User: The target is a DUF4326 domain-containing protein from Deinococcus.

Target sequence: MTHRLLGTVEIGNVRTLVKERGKTYVYVGRGRAPDGLEHAHLGNPFVVGAGYAQGEAAAAFLPWLRTEYRRGAVIRRTLEDLARRVRAGEHLVLVCWCAPRPCHAEHLRSAVLGLAAQD

Starting nanobody, numbered sequentially along its chain: QVQLVESGGGLVQAGGSLRLSCAASGSLYDIAARGWYRQAPGKQRELVAAILGPDALMYADSVKGRFTISRDNAKNTVYLQMNSLKPGDTAVYYCNLILRSRYGFAHYWGQGTQVTVSS

Predicted starting complex, target first:
């Protein structure tokens, strides 16, 4: 028996997304958020086709994200806010254009879940 | 309003060394990444080396141990030291700067500098 019920973090794709009751949808891509989605401003700066393959762009995102977090940027506050919502039991879906292909959203999911598990 | 000026390219025998420089000027207020890319004739542009955020480094597997990226932030300049050059390193080398914008990122590219490695 757990003393604490955390929320969840899933990854969705804008093109195939089917919204479910009880989940919060947060856009993590570049550009303007699709209709009605909350924008987290967590887009991947590394562009597929401009020197990066899909997996390479996602891989470059992780060390970049760690660096932004360490320096206390706005990205850090955003990740901490998402983690607080998960800790409070919220069910998040991080929405991008590239899942299930390798995607920066998986690094975001891991970061948010890791922060939410801290006590 | 951002300008990138590359220098240091040229012709060199296999096994030789070159050092590329890229000086940036203009409105450099929120740098997400800086780096070097290359494009051989008939090939896609590919990453060579990048500085992600303030200090994380990334290298293509083909250049690890031979190339070193560095920077001088006071001069807004990025360098690429290329040692043990091989004919396969022949390409136009481009400097890249990625700035954070409101909903995404702006990419700036230099004009390119030719590196030719003779066998």
């Amino acid at each position: 028996m757990t003393h604490r019920l955390l929320g969840t973090v899933e990854i969705g794709n804008v093109r195939t997304l089917v919204k479910e009751r009880g989940k919060t949808y947060v856009y993590v891509g570049r550009g303007r958020a699709p209709d009605g989605l909350e924008h987290a401003h967590l887009g991947n700066p590394f562009v597929v086709g401009a020197g990066y393959a899909q997996g390479e762009a996602a891989a470059a995102f992780l060390p970049w994200l760690r660096t932004e977090y360490r320096r206390g940027a706005v990205i850090r506050r955003t990740l901490e806010d998402l983690a607080r919502r998960v800790r409070a039991g919220e069910h998040l879906v991080l929405v991008c254009w590239c899942a299930p292909r390798p995607c920066h959203a998986e690094h975001l999911r891991s970061a948010v879940l890791g922060l939410a598990a801290q006590d | 309003q951002v300008q990138l000026v590359e220098s240091g390219g040229g012709l060199v025998q296999a096994g030789g060394s070159l050092r590329l420089s890229c000086a940036a000027s203009g409105s450099l207020y929120d740098i997400a990444a800086r780096g070097w890319y290359r494009q051989a004739p008939g090939k896609q542009r590919e990453l060579v080396a990048a500085i992600l955020g303030p200090d994380a480094l990334m290298y293509a597997d083909s250049v690890k141990g031979r190339f070193t990226i560095s920077r001088d932030n006071a001069k807004n300049t990025v360098y690429l030291q290329m040692n043990s050059l091989k004919p396969g390193d022949t390409a136009v080398y481009y400097c890249n700067l990625i700035l954070r914008s409101r909903y995404g990122f702006a990419h700036y590219w230099g004009q390119g500098t030719q590196v030719t490695v003779s066998s």

Model: The structures and outcomes here are all model-based predictions, untested by experiment.

User: Can Asp30→Glu with Phe105→Val in the binder be regarded as beneficial?

Model: No, the pair is predicted to be detrimental. Phe105 in CDR3 rests against target Arg30, Gly43, Asn44, Pro45 and Trp64, while Asp30 in CDR1 only grazes target Arg71. The mutant has no reliable pose. Losing the broad aromatic ring is a plausible cause, though neither mutation is isolated.

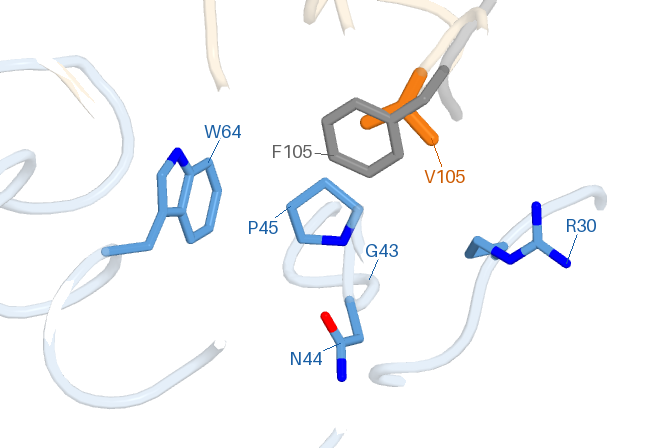
Phe105→Val, with the old side chain gray, the new one orange, and target Arg30, Gly43, Asn44, Pro45 and Trp64 blue. Each close-up shows one of several predicted models, with close polar atoms joined by dashes; some don't hold up in repeat predictions, and the text doesn't count them.

User: Say we engineer His107→Arg into the binder. Gain, loss, or no real change?

Model: A predicted loss, so the starting design stays. His107 in CDR3 hydrogen-bonds to the target's Pro45 backbone and leans on its Val47. The mutant cannot be placed confidently, leaving the cause unclear.

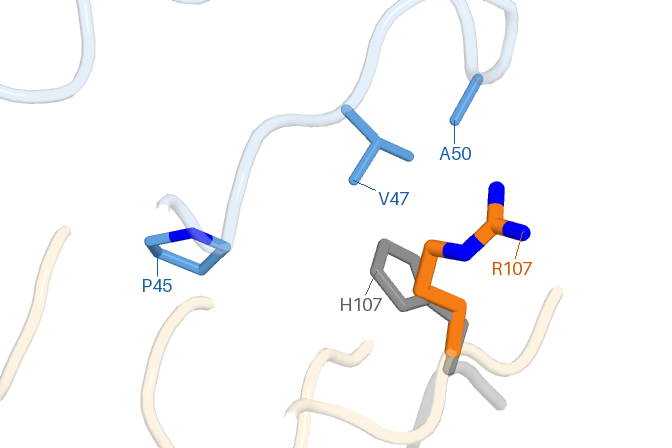
His107→Arg beside target Pro45, Val47 and Ala50.

User: What happens to binding with Ala32→Ser and Ala33→Thr?

Model: It likely goes up, and this becomes the running best. In CDR1, Ala32 lies against target Trp64 and makes a backbone hydrogen bond to it; serine also bonds to Trp64 and brings a small polar hydroxyl. Ala33 sits against target Phe46, whereas threonine only brushes Phe46 and Trp64. Binder Pro54 loses its packing with target Arg71, as does binder Tyr103 with target Gly31 and His39, so the contacts don't readily explain the gain.

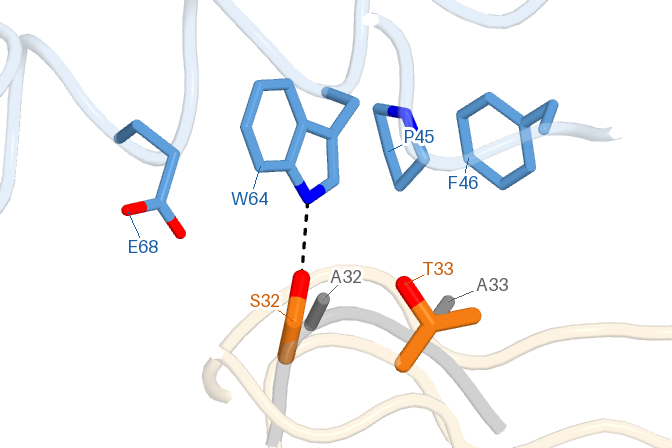
Ala32→Ser and Ala33→Thr with target Pro45, Phe46, Trp64 and Glu68.

User: Predict the consequence of Thr33→Tyr with Tyr103→Lys.

Model: Probably much weaker engagement, without a dependable pose. Thr33 lightly touches target Phe46 and Trp64, and a tyrosine may crowd those rings. Tyr103 in CDR3 shares a backbone hydrogen bond with target Gly31, and its replacement could also contribute.

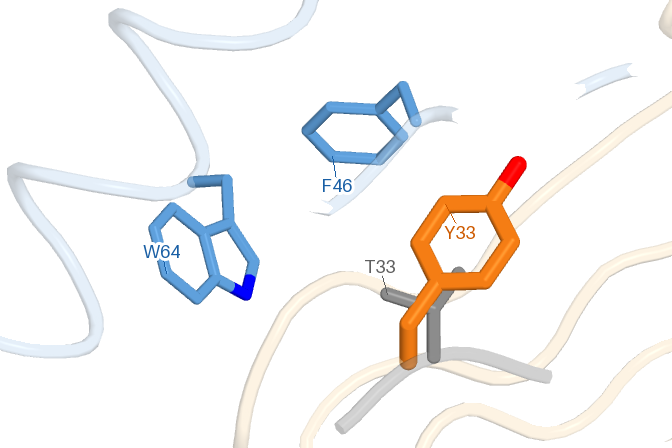
Thr33→Tyr near target Phe46 and Trp64.

User: Is Ser32→Lys with Ile98→Val likely to make the binder stickier?

Model: No, likely far less sticky, and no clear pose emerges. Ser32 hydrogen-bonds to target Trp64, and Ile98 in CDR3 presses against target Pro45 and Phe46. Lysine may be too long for the first site, or valine too short for the second.

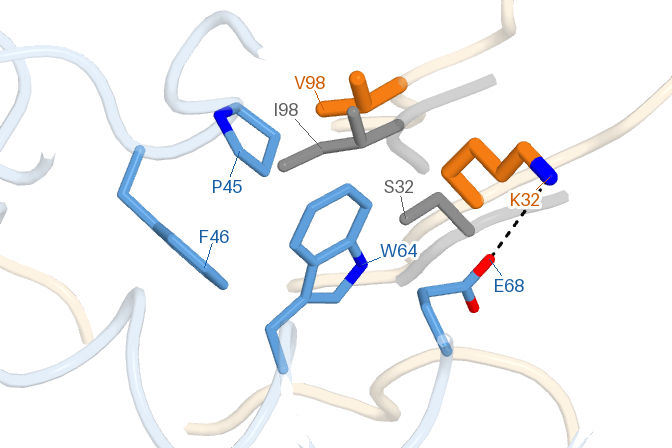
Ser32→Lys and Ile98→Val with target Pro45, Phe46, Trp64 and Glu68.

User: Can you tell me whether Tyr103→Pro improves or worsens binding?

Model: It worsens predicted binding. The backbone hydrogen bond to target Gly31 disappears, leaving a faint contact with target His41. Proline lacks an amide hydrogen and restricts the backbone, either of which might disturb this loop.

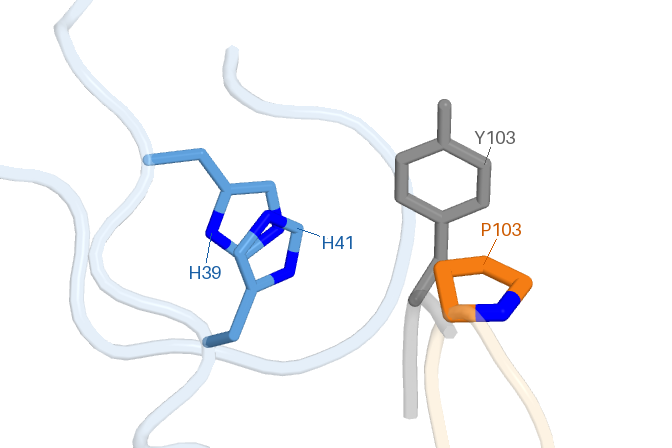
Tyr103→Pro beside target His39 and His41.

User: Can Ser32→Arg, Arg100→Glu and His107→Glu together be regarded as beneficial?

Model: No, they are predicted to be highly detrimental, with no trustworthy pose. Arg100 in CDR3 forms a salt bridge with target Glu68, despite lying near target Arg71, and glutamate would probably repel that partner. The hydrogen bonds from Ser32 to target Trp64 and from His107 to the target's Pro45 backbone are also at stake.

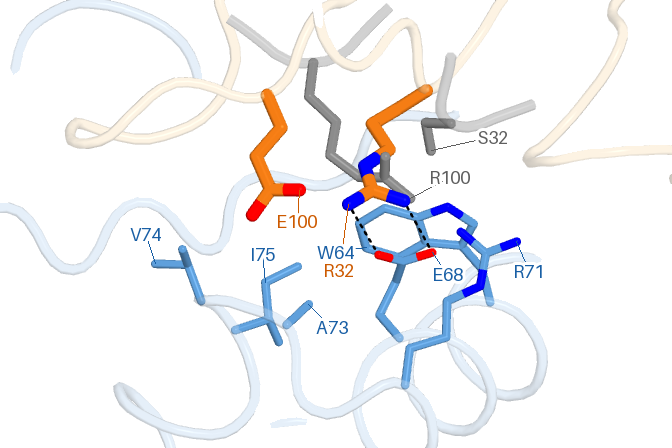
Arg100→Glu and Ser32→Arg among target residues including Trp64, Glu68 and Arg71.

User: Say we introduce Met58→Val and His107→Gly. Gain, loss, or no real change?

Model: A large predicted loss, with the pose uncertain. Met58 in CDR2 meets target Ala60, which the shorter valine might not reach. Glycine may loosen the stretch where His107 bonds to the target's Pro45 backbone. The two effects cannot be separated.

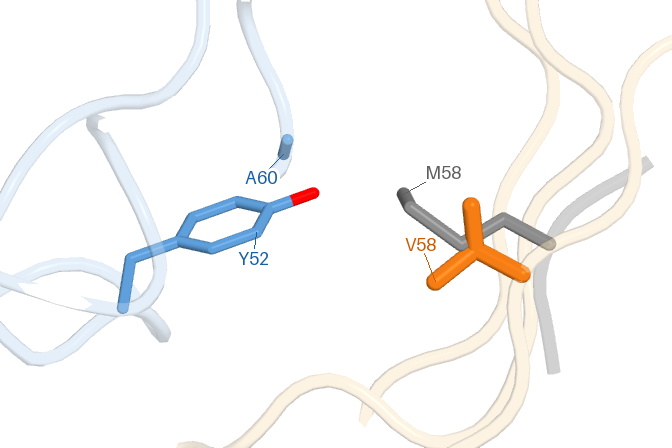
Met58→Val near target Tyr52 and Ala60.

User: What happens in the mutant with Leu28→Ile, Arg102→Gly and His107→Thr?

Model: Binding likely drops sharply, and the model settles on no convincing pose. Leu28 has no stable target contact, and Arg102 only skims target His41. That makes loss of His107's bond to target Pro45 a suspect, although the other mutations could alter loop shape.

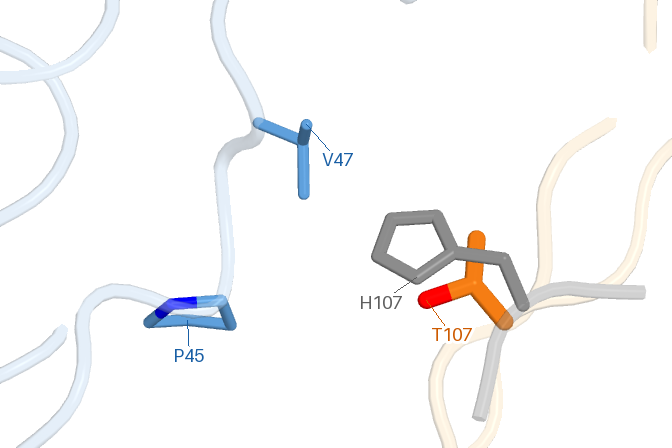
His107→Thr beside target Pro45 and Val47.

User: Predict the consequence of Ala56→Val with Arg102→Lys.

Model: Probably no change in engagement, so neither is kept. In CDR2, valine makes fuller contact with target Thr67 than alanine does, to no evident benefit. Lysine preserves arginine's charge and its marginal contact with target His41.

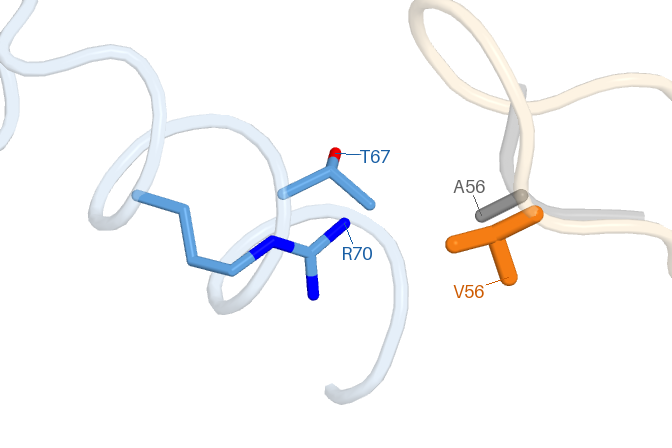
Ala56→Val near target Thr67 and Arg70.

User: Is Ile98→Val alone likely to make the binder stickier?

Model: No, likely far less sticky, with no reliable pose. Valine is just one carbon smaller, suggesting that the hydrophobic fit against target Pro45 and Phe46 is exacting. This could suffice to explain the earlier loss alongside Ser32→Lys, so the lysine's own effect is unknown.

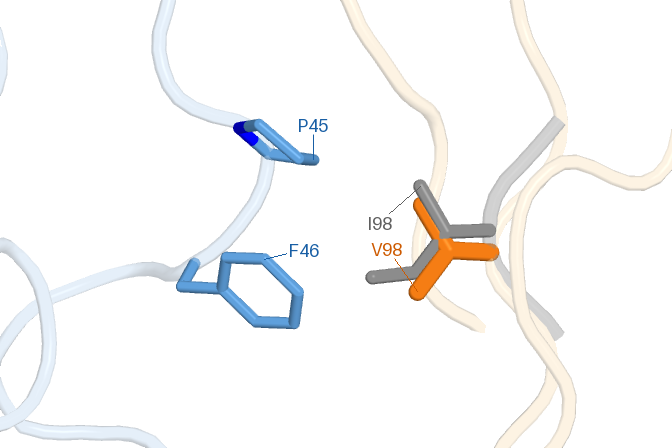
Ile98→Val with target Pro45 and Phe46.

User: Does Arg100→Asp improve or worsen binding?

Model: It is predicted to worsen it greatly, leaving the pose unresolved. An acid replaces the salt-bridge partner of target Glu68. As with the glutamate mutant, removing the positive charge near target Arg71 apparently fails to compensate.

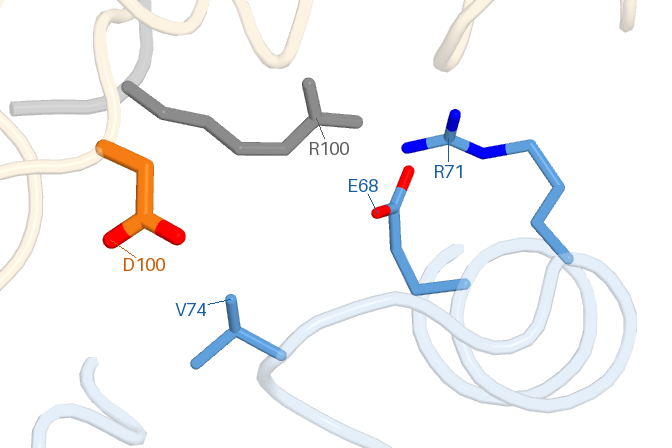
Arg100→Asp beside target Glu68, Arg71 and Val74.

User: Can Met58→Phe be regarded as beneficial?

Model: Yes, it is predicted to be beneficial and joins the running best. Methionine contacts target Ala60, while the ring spans Glu56, Ala59 and Ala60, plausibly covering that helix better. The pose also shifts: binder Ser32 gains a hydrogen bond to target Glu68, and binder Thr33 settles against target Phe46. Framework Tyr37 trades target Gly51 and Tyr52, including a hydrogen bond, for Val48.

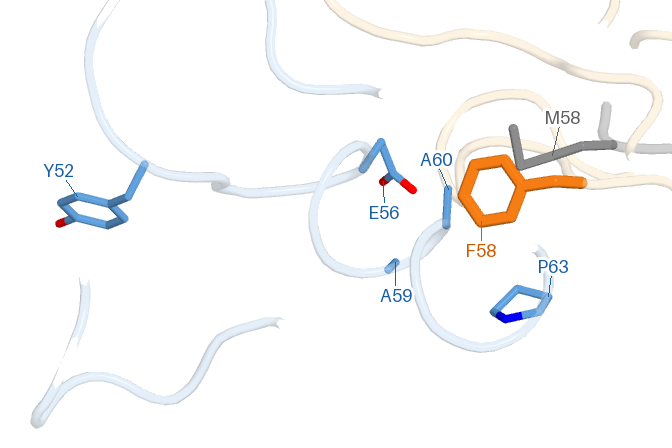
Met58→Phe with target Tyr52, Glu56, Ala59, Ala60 and Pro63.

User: Say we engineer in Thr33→Pro. Gain, loss, or no real change?

Model: A large predicted loss. Thr33 now rests against target Phe46, and proline may distort the backbone supporting both that contact and neighbouring Ser32. There is no dependable mutant pose to confirm this.

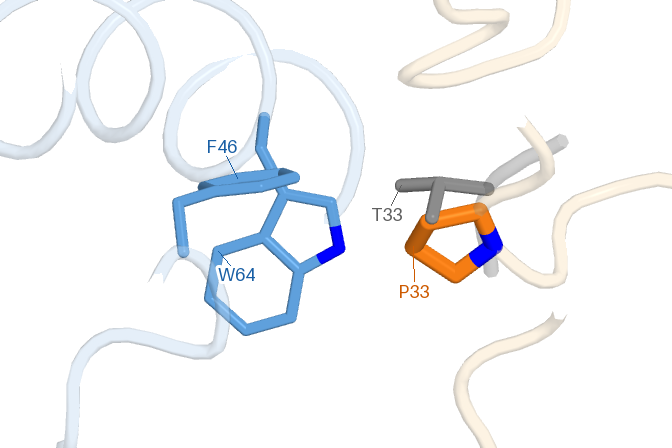
Thr33→Pro near target Phe46 and Trp64.

User: What happens with Gly53→Pro, Tyr59→Glu and Phe105→Tyr?

Model: Binding likely goes down. Phe105 now nestles against target Trp64 and Ile75; tyrosine keeps Trp64 but exchanges Ile75 for packing and a hydrogen bond with Glu68. In CDR2, Pro53 extends glycine's glancing contact with target Thr67 to Glu68 and Arg71, while Glu59 loses tyrosine's light touch on target Glu56. Any of the three could contribute.

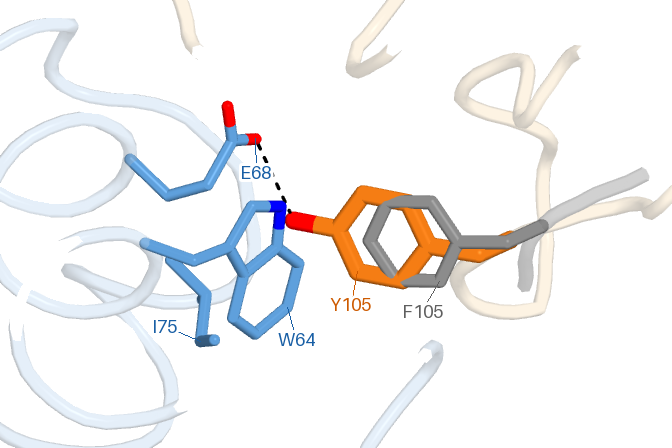
Phe105→Tyr beside target Trp64, Glu68 and Ile75.

User: Predict the consequence of Thr33→Ala, Pro54→Glu and His107→Arg.

Model: Probably stronger engagement, and all three enter the running best. Ala33 keeps the contact with target Phe46, while Glu54 gives up proline's slight contacts with target Thr67 and Arg71. Arg107 retains histidine's hydrogen bond to the target's Pro45 backbone and adds one to the Val47 backbone, despite the like charge of nearby target Arg30. Binder Tyr37 also gains a bond to the target's Phe46 backbone.

Since His107→Arg alone is unfavorable in the starting design, arginine's reach may suit only the shifted pose, or its companions may supply the gain.

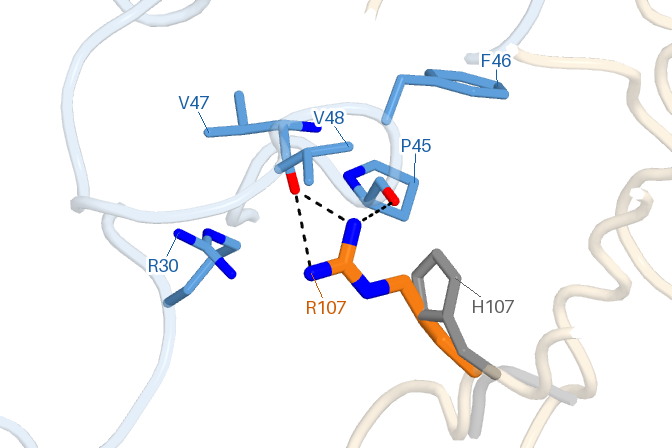
His107→Arg with target Arg30, Pro45, Phe46, Val47 and Val48.

User: Is Ala33→Trp likely to make the binder stickier?

Model: No, likely much less sticky, with no credible pose. Alanine's methyl already reaches target Phe46, so an indole probably has no room, consistent with the earlier tyrosine mutant.

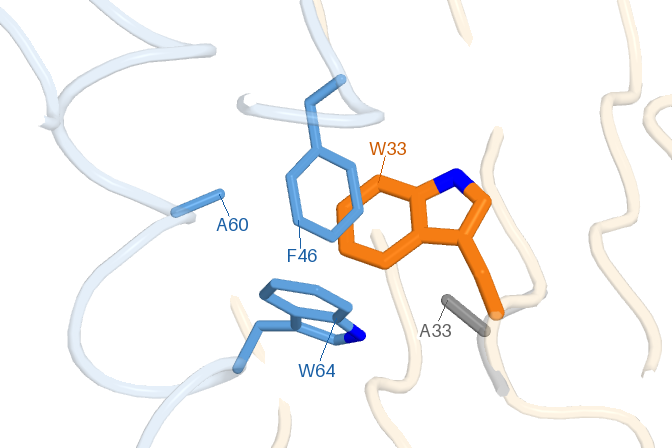
Ala33→Trp laid onto the earlier design's pose, with target Phe46, Ala60 and Trp64.

User: Can you tell me whether Ser32→Ala with Phe105→Tyr improves or worsens binding?

Model: It worsens predicted binding. Ala32 still touches target Trp64 but loses serine's hydrogen bonds to Trp64 and Glu68. Tyr105 again gives up target Ile75 and bonds to Glu68. Both Tyr105 mutants fare worse, hinting at a poor trade, though neither isolates it.

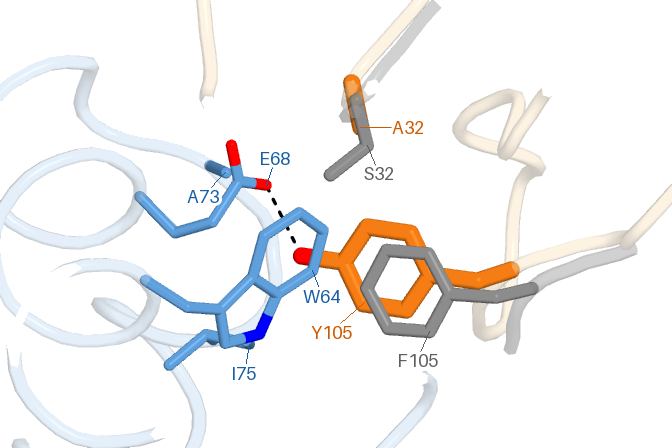
Phe105→Tyr and Ser32→Ala with target Trp64, Glu68, Ala73 and Ile75.

User: Which design comes out best overall?

Model: The one carrying Ala32→Ser, Pro54→Glu, Met58→Phe and His107→Arg, with position 33 back to alanine. It is predicted to bind far better than the start, with a confidently modelled interface.

Its sequence: QVQLVESGGGLVQAGGSLRLSCAASGSLYDISARGWYRQAPGKQRELVAAILGEDALFYADSVKGRFTISRDNAKNTVYLQMNSLKPGDTAVYYCNLILRSRYGFARYWGQGTQVTVSS

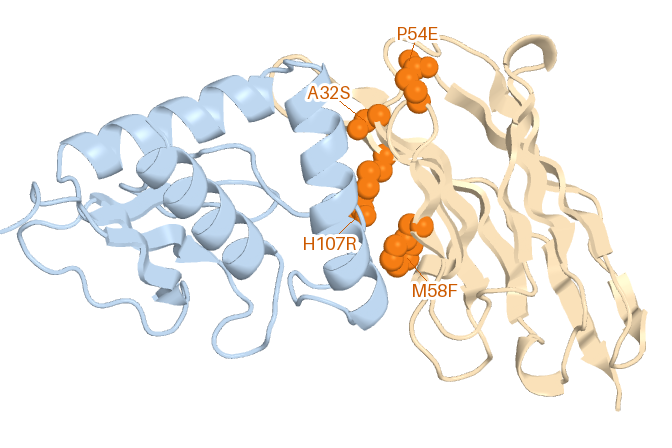
The whole final complex, with the target pale blue, the binder pale orange and side chains that differ from the start as orange spheres.

User: What does this target want from a binder?

Model: The predictions favor closely fitted hydrophobic side chains: binder Ile98 against target Pro45 and Phe46, Leu52 against target Phe46, Pro63 and Trp64, and Phe105 against target Trp64 and Ile75. They also favor an aromatic Phe58 along the target helix at Glu56 to Ala60, and a small alanine or threonine at 33 beside target Phe46.

Around these, they favor binder Ser32 hydrogen-bonding to target Trp64 and Glu68, a positive Arg100 pairing with that glutamate and, in the final pose, Arg107 reaching the target backbone at Pro45 and Val47.

Single mutations argue against shortening binder Ile98, an acid at 100, tryptophan at 33, and proline at 33 or 103. Combined mutations argue, less certainly, against long basic residues at 32, valine at 58, valine or tyrosine at 105, and glycine, threonine or glutamate at 107.